# Designing a minibinder against a DUF2200 family protein

A surface rich in lysine and arginine poses a particular chemical problem. Its flexible, charged side chains are comfortable in water, and a binder must compensate for any water it displaces. The site considered here, on a DUF2200 family protein from Bacillota, was such a surface, mostly helical and interspersed with acidic, neutral polar and hydrophobic residues.

Target sequence: MTSNERVYNYTFSSIYKNYVNKVERKDKPVEQLDALLKWLTELNDNELAEYKQNNATLREFFEAAPMNPRRKEIKGVVCGVRVEDIEDPLMQEIRYMDKIVDELARGKNFENIFR

Starting binder, 65 residues: EKITKELADKLRKKYGGMPPADDVIDIIEEYDGKISEEEFKELVKKYLENYPNGEAKEMFDFLFQ

Computed backbone of the complex, before any changes:
């Protein structure tokens, strides 16, 4: 699927910059964004900081990150797609990440975004 | 003139809600009828600048042709 492959080749650093734009537009602290990303990926501060600046693609990012097994409890719709129903494993990882960022931006209680 | 959610439907039809279109669709739906085209252009530029220039230009031209 050419549209999926296009997304997999975006860099994490580019996606992260837009996550920052999204949460700051909604007056949410970047510290909360980073906490959710660390929870999702099980990366530490230094590892996440490196990915914020390097050229790793989303495919490379998700292949390297340990990933929290509790992410599979993330349910619901983001961008018109129910995340638990996504069949492509890599697209599902990307959409788990999109979902928790969307929840933060929409003002869900921060402690309830963690699963 | 104010932007409306009709523009979001146009983007969904062409791009299926995939990045970078998903961020732009979210902005349109949140600000449906609430921001001017000028304000919307500035927001879109900020989001699209983080993507490869060819893709950003294509979407910008599609939105504001």
């Amino acid at each position: 699927m050419t549209s999926n492959e296009r997304v997999y080749n975006y860099t994490f650093s580019s996606i992260y910059k837009n996550y920052v734009n999204k949460v700051e537009r909604k007056d949410k602290p970047v510290e909360q964004l980073d906490a959710l990303l660390k929870w999702l990926t099980e990366l530490n501060d230094n590892e996440l900081a490196e990915y914020k600046q390097n050229n790793a693609t989303l495919r490379e990012f998700f292949e390297a990150a340990p990933m929290n097994p509790r992410r599979k409890e993330i349910k619901g719709v983001v961008c018109g797609v129910r995340v638990e129903d996504i069949e492509d494993p890599l697209m599902q990882e990307i959409r788990y990440m999109d979902k928790i960022v969307d929840e933060l931006a929409r003002g869900k209680n921060f402690e309830n975004i963690f699963r | 003139e104010k932007i409306t959610k009709e523009l979001a439907d146009k983007l969904r039809k062409k791009y299926g809600g995939m990045p970078p279109a998903d961020d732009v669709i979210d902005i349109i739906e949140e600000y449906d009828g609430k921001i001017s085209e000028e304000e919307f252009k500035e927001l879109v530029k900020k989001y699209l600048e983080n993507y490869p220039n060819g893709e950003a230009k294509e979407m910008f031209d599609f939105l504001f042709q």

All structures and binding outcomes below came from prediction, and none was measured.

In the starting model, binder residues 17 to 22 lay against the target's Val7, Tyr10, Cys79, Met91 and Arg95. Further along the binder's second helix, Glu30 faced target Arg25 and Lys26. The third helix ran past target Asn18 and Asn21, while the following loop and fourth helix returned to target Tyr10. Each candidate made a single change to the best design so far and was compared with that design.

## Candidate 1: P19K

Predicted affinity rose sharply when lysine replaced Pro19 in the binder's second helix. Proline had rested on target Val7 and Tyr10. Lysine kept those contacts, reached Ile15 and formed a salt bridge with target Asp98, despite coming near the positive Arg95. Its hydrocarbon stem and charged tip probably suited this mixture of nonpolar surface and acid. The change was carried forward.

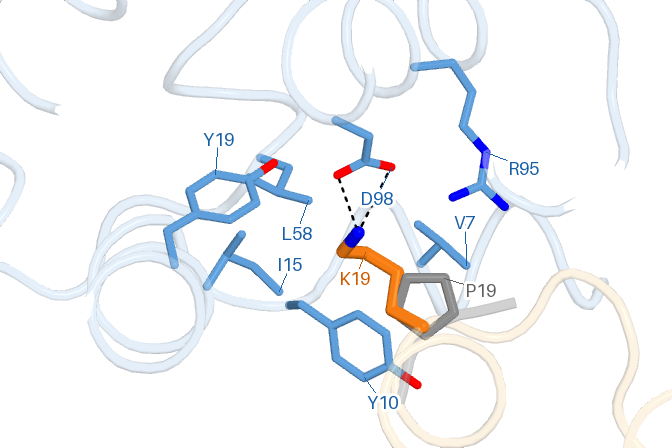
P19K, with the old side chain in gray, the new one in orange and target residues, including Val7, Tyr10, Ile15, Arg95 and Asp98, in blue. In every panel, a dashed line is a polar contact in that particular model; some don't hold up in repeat predictions, and the text doesn't count them.

## Candidate 2: D22A

With alanine in place of Asp22, also in the second helix, the binder was predicted to bind more weakly. Both residues touched target Cys79, but only aspartate could form the salt bridge with target Arg95. Losing that charge pair was the likely cost, and Asp22 stayed.

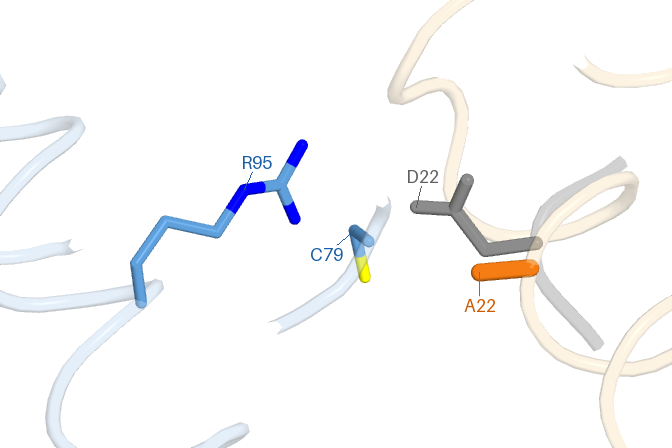
D22A beside target Cys79 and Arg95.

## Candidate 3: Y47H

The modelled interface deteriorated when the third helix's Tyr47 became histidine. Tyrosine had lain against target Asn18 and Asn21, hydrogen bonding to Arg25 and to the backbone of Asn21 and Lys22. Histidine engaged only Asn18, apparently too short to span the same stretch. Elsewhere, binder Gly17, Asp23 and Asp26 lost polar contacts. Tyrosine was kept.

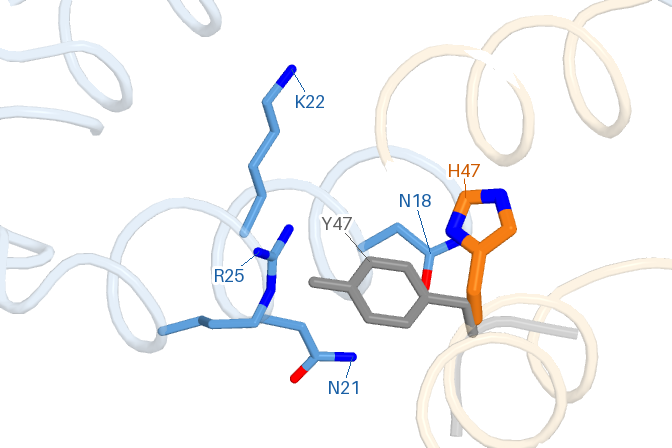
Y47H with target Asn18, Asn21, Lys22 and Arg25.

## Candidate 4: K19V

Valine at binder position 19 made binding far less likely, by the model. No reliable bound arrangement emerged. A short, branched side chain could not be expected to reach target Asp98 as lysine had. Yet the original proline had also lacked that salt bridge, so its loss alone did not explain so large a fall. Lys19 remained.

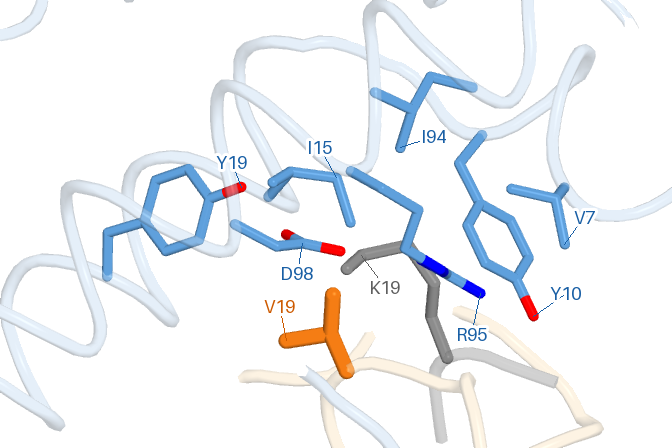
K19V among target Val7, Tyr10, Ile15, Arg95 and Asp98.

## Candidate 5: I27Y

Exchanging Ile27 in the second helix for tyrosine lowered predicted affinity greatly. Isoleucine had only grazed target Arg25, and the variant could not be placed on the target with confidence. So marginal a contact offered little explanation, although the larger ring may have crowded the interface or the binder's own fold. The change was discarded.

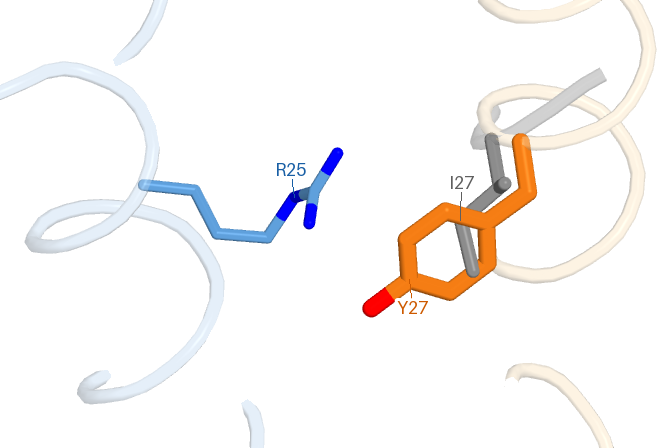
I27Y near target Arg25.

## Candidate 6: Y51W

Tryptophan in place of Tyr51, in the loop after the third helix, was predicted to bind much more weakly. Tyrosine had nestled against target Tyr10 and Ile15, whereas the variant yielded no trustworthy complex. The broader double ring may have fitted this spot poorly. Tyr51 was retained.

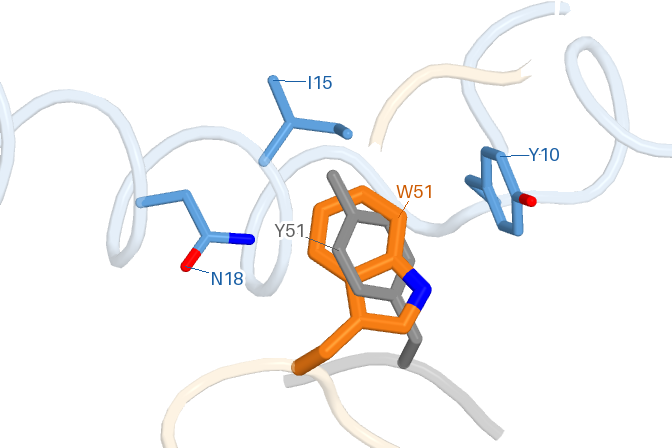
Y51W with target Tyr10, Ile15 and Asn18.

## Candidate 7: N50R

Predicted affinity fell when arginine replaced Asn50 in the third helix. Asparagine had hydrogen bonded to target Asn18 and, through its backbone, to Ser14. Arginine still lay against target Ser14, Lys17 and Asn18, but lost those bonds and brought positive charge close to Lys17. Either effect could have contributed, and asparagine stayed.

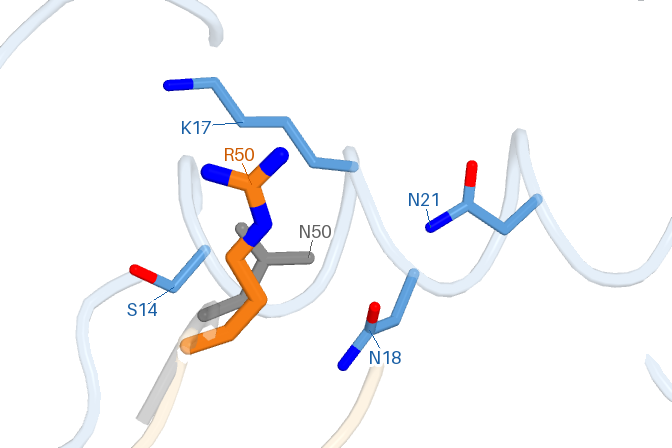
N50R with target Ser14, Lys17, Asn18 and Asn21.

## Candidate 8: E30K

Reversing the charge of the second helix's Glu30 left the binder far less likely to bind, by the model. Glutamate had formed a salt bridge with target Arg25 and leaned on Lys26. The lysine variant had no convincing docked structure, plausibly because it removed an attraction and set a positive charge against both basic residues. It was not adopted.

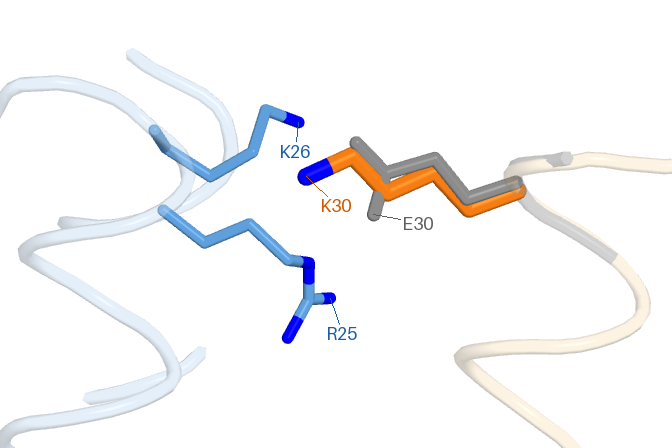
E30K, laid onto the earlier design's pose, with target Arg25 and Lys26.

## Candidate 9: E55D

Shortening Glu55 to aspartate in the fourth helix raised predicted affinity. Like glutamate, aspartate formed a salt bridge with target Arg6 and both touched and hydrogen bonded to Tyr10. Elsewhere, binder Asp26 gained a salt bridge with target Lys22, while binder Asn50 stopped resting on target Ser14. The local contacts did not explain the gain, though a shorter acid may sacrifice less freedom on binding. Asp55 joined Lys19 in the best design so far.

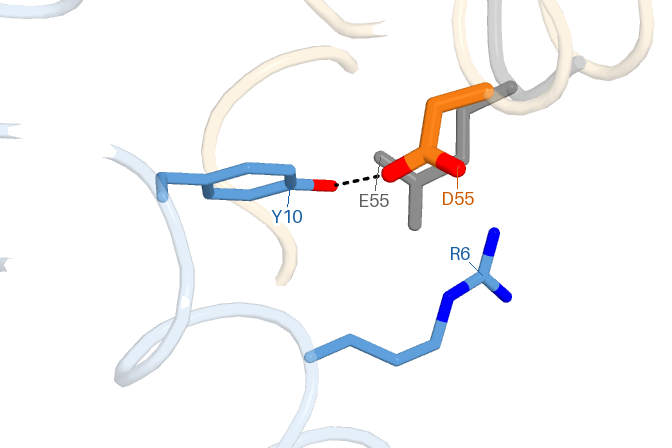
E55D with target Arg6 and Tyr10.

## Candidate 10: K19F

Phenylalanine at binder position 19 was predicted to bind more weakly than lysine. Its ring touched target Val7, Tyr10 and Ile15 and extended to Leu58, Ile94 and Asp98, but could form no salt bridge. Wider nonpolar contact apparently failed to make up for leaving Asp98 against an uncharged ring. Lysine was kept.

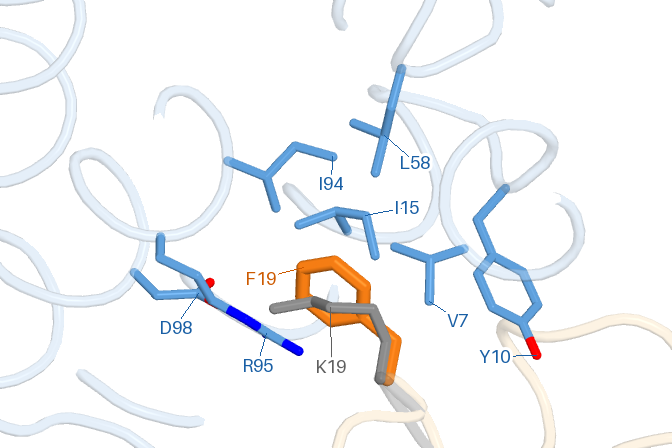
K19F among target Val7, Tyr10, Ile15, Leu58, Ile94 and Asp98.

## Candidate 11: K46R

The modelled interface deteriorated when Lys46 in the third helix became arginine. Lysine had rested against target Asn21, and arginine hydrogen bonded to it instead. This exchange did not clearly account for the result, but an exposed hydrogen bond often gains little over bonds to water. Lys46 remained.

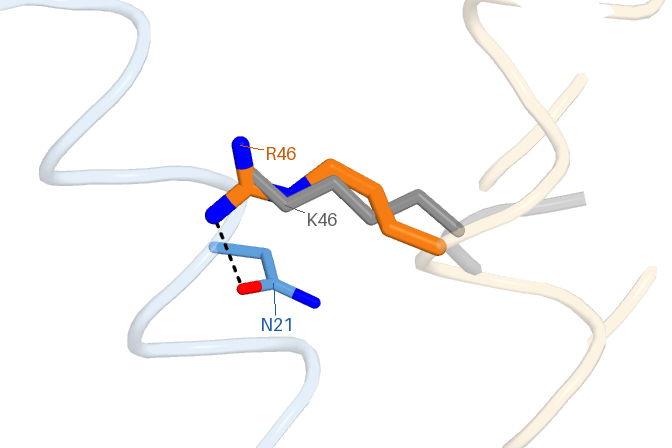
K46R beside target Asn21.

## Candidate 12: D23T

Threonine in place of the second helix's Asp23 lowered predicted affinity. Aspartate had hydrogen bonded to target Asn18, whereas threonine made no consistent contact with the target. Its hydroxyl was presumably a poor substitute for the farther-reaching carboxylate, and the change was dropped.

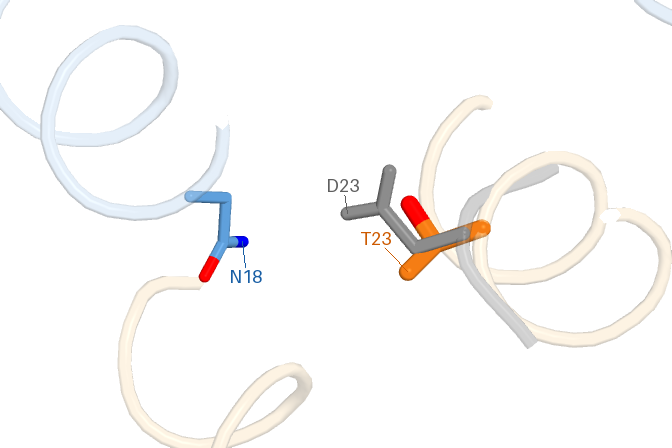
D23T beside target Asn18.

## Candidate 13: D55Q

With glutamine at binder position 55, the design was less likely to bind, by the model. The neutral amide preserved the packing and hydrogen bond with target Tyr10 but lost the salt bridge to Arg6. Both acids tried here had made that bridge, suggesting that the charge mattered. Asp55 stayed.

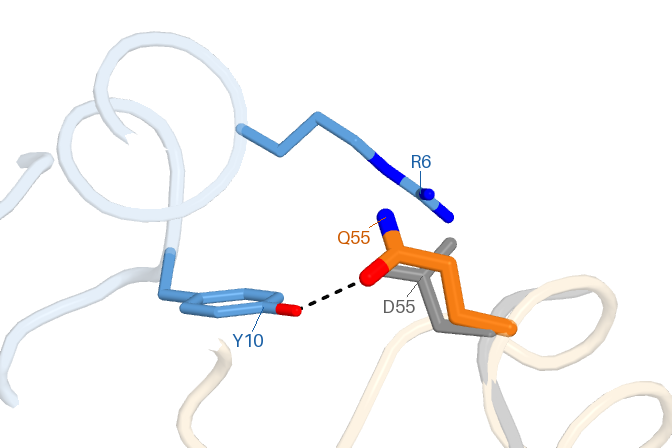
D55Q with target Arg6 and Tyr10.

## Candidate 14: Y51I

Predicted affinity fell when the loop residue Tyr51 became isoleucine. The smaller side chain left target Tyr10 and Ile15 and merely brushed Asn18. Binder Asp23 and Tyr47 also lost hydrogen bonds, to target Asn18 and the Asn21 backbone respectively. Hydrophobicity without the ring's shape and reach seemed insufficient, and tyrosine was retained.

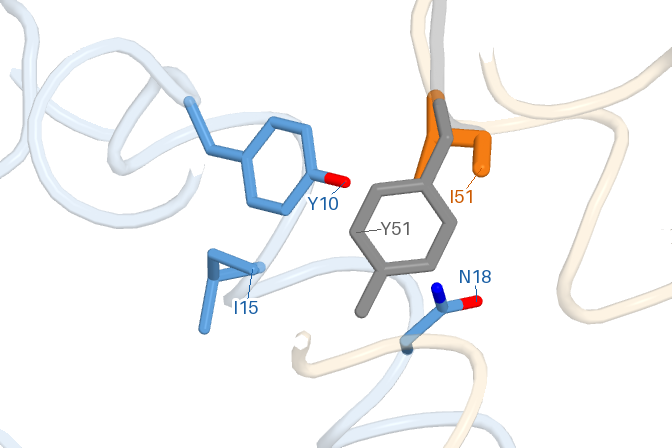
Y51I with target Tyr10, Ile15 and Asn18.

## Candidate 15: Y51W

Tryptophan at binder position 51, now in the design carrying Asp55, was predicted to bind far more weakly. This time a complex was obtained, with the ring against target Tyr10, Ile15 and also Ser14. However, binder Tyr47 lost its hydrogen bond to the backbone of target Asn21. The added bulk may have disturbed the neighbouring helix, although the contacts scarcely explained the size of the fall. Tyr51 again remained.

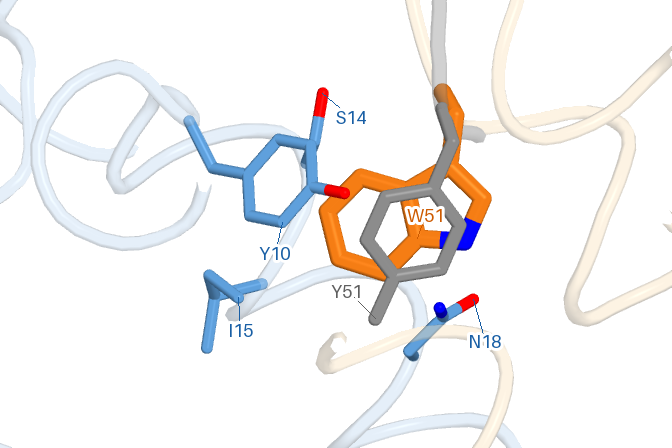
Y51W with target Tyr10, Ser14, Ile15 and Asn18.

## Candidate 16: D23M

The modelled interface deteriorated markedly with methionine at binder position 23. Methionine lay against target Asn18 without the hydrogen bond that aspartate had supplied. As with threonine, the loss of this bond and of negative charge probably hurt, and covering a polar amide with a nonpolar chain may have added to the cost. Asp23 was kept.

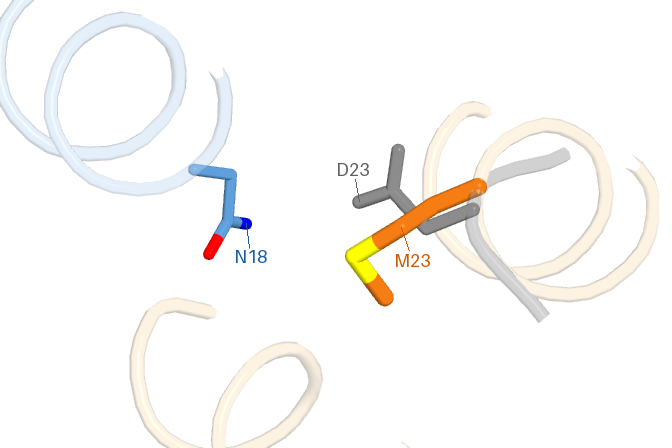
D23M beside target Asn18.

## Candidate 17: E30W

Replacing binder Glu30 with tryptophan brought a steep fall in predicted affinity. Glutamate had been forming salt bridges with both target Arg25 and Lys26, and the variant had no dependable bound structure. Together with the lysine result, this suggested a need for negative charge here, though bulk may also have contributed. The change was set aside.

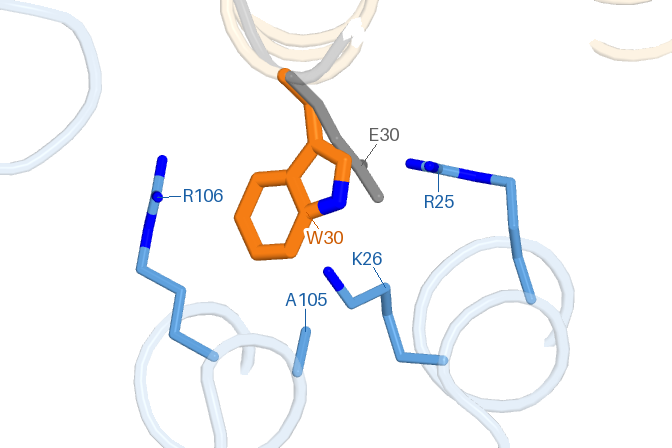
E30W, laid onto the earlier design's pose, with target Arg25, Lys26, Ala105 and Arg106.

## Candidate 18: E30D

With aspartate in place of Glu30, the binder was predicted to bind more tightly. The shorter acid kept the salt bridges to target Arg25 and Lys26, although it no longer packed against Lys26. No new contact at this position explained the gain. As at binder position 55, delivering the same charge on a less flexible side chain may have helped. The change was carried forward.

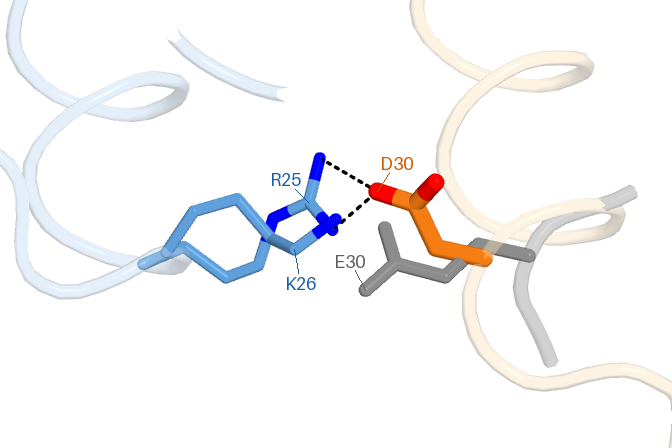
E30D with target Arg25 and Lys26.

## What the target wants from a binder

The best design overall combined P19K, E30D and E55D. It was predicted to bind far more tightly than the starting binder, and its interface was modelled with confidence.

Final binder sequence: EKITKELADKLRKKYGGMKPADDVIDIIEDYDGKISEEEFKELVKKYLENYPNGDAKEMFDFLFQ

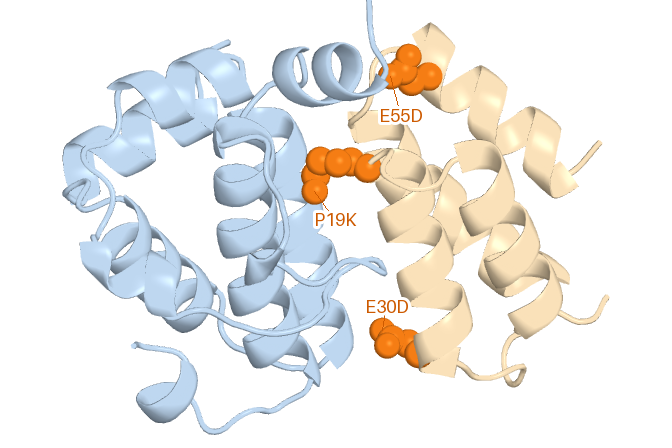
The whole final complex, with the target in pale blue, the binder in pale orange and the side chains that differ from the start as orange spheres.

The predictions favored acids opposite the target's basic residues: binder Asp22 at Arg95, Asp30 at Arg25 and Lys26, and Asp55 at Arg6. At positions 30 and 55, aspartate was preferred to glutamate. Binder position 19 called for the opposite charge, with lysine crossing target Val7, Tyr10 and Ile15 to reach Asp98.

Around target Asn18, the models favored the hydrogen bonding of binder Asp23 and Asn50. Tyrosine suited binder position 47, where it spanned target Asn18 to Arg25, and position 51, where it fitted against target Tyr10 and Ile15. Binder Ile27 and Lys46 were better left unchanged, for less evident reasons.

The predictions argued against removing or reversing the paired charges, placing arginine near target Lys17, shrinking either tyrosine, or adding aromatic bulk at binder positions 19, 27, 30 and 51. Touching more of this target was not enough to raise predicted affinity, which appeared to depend on matching charge and hydrogen bonds with side chains of the right size.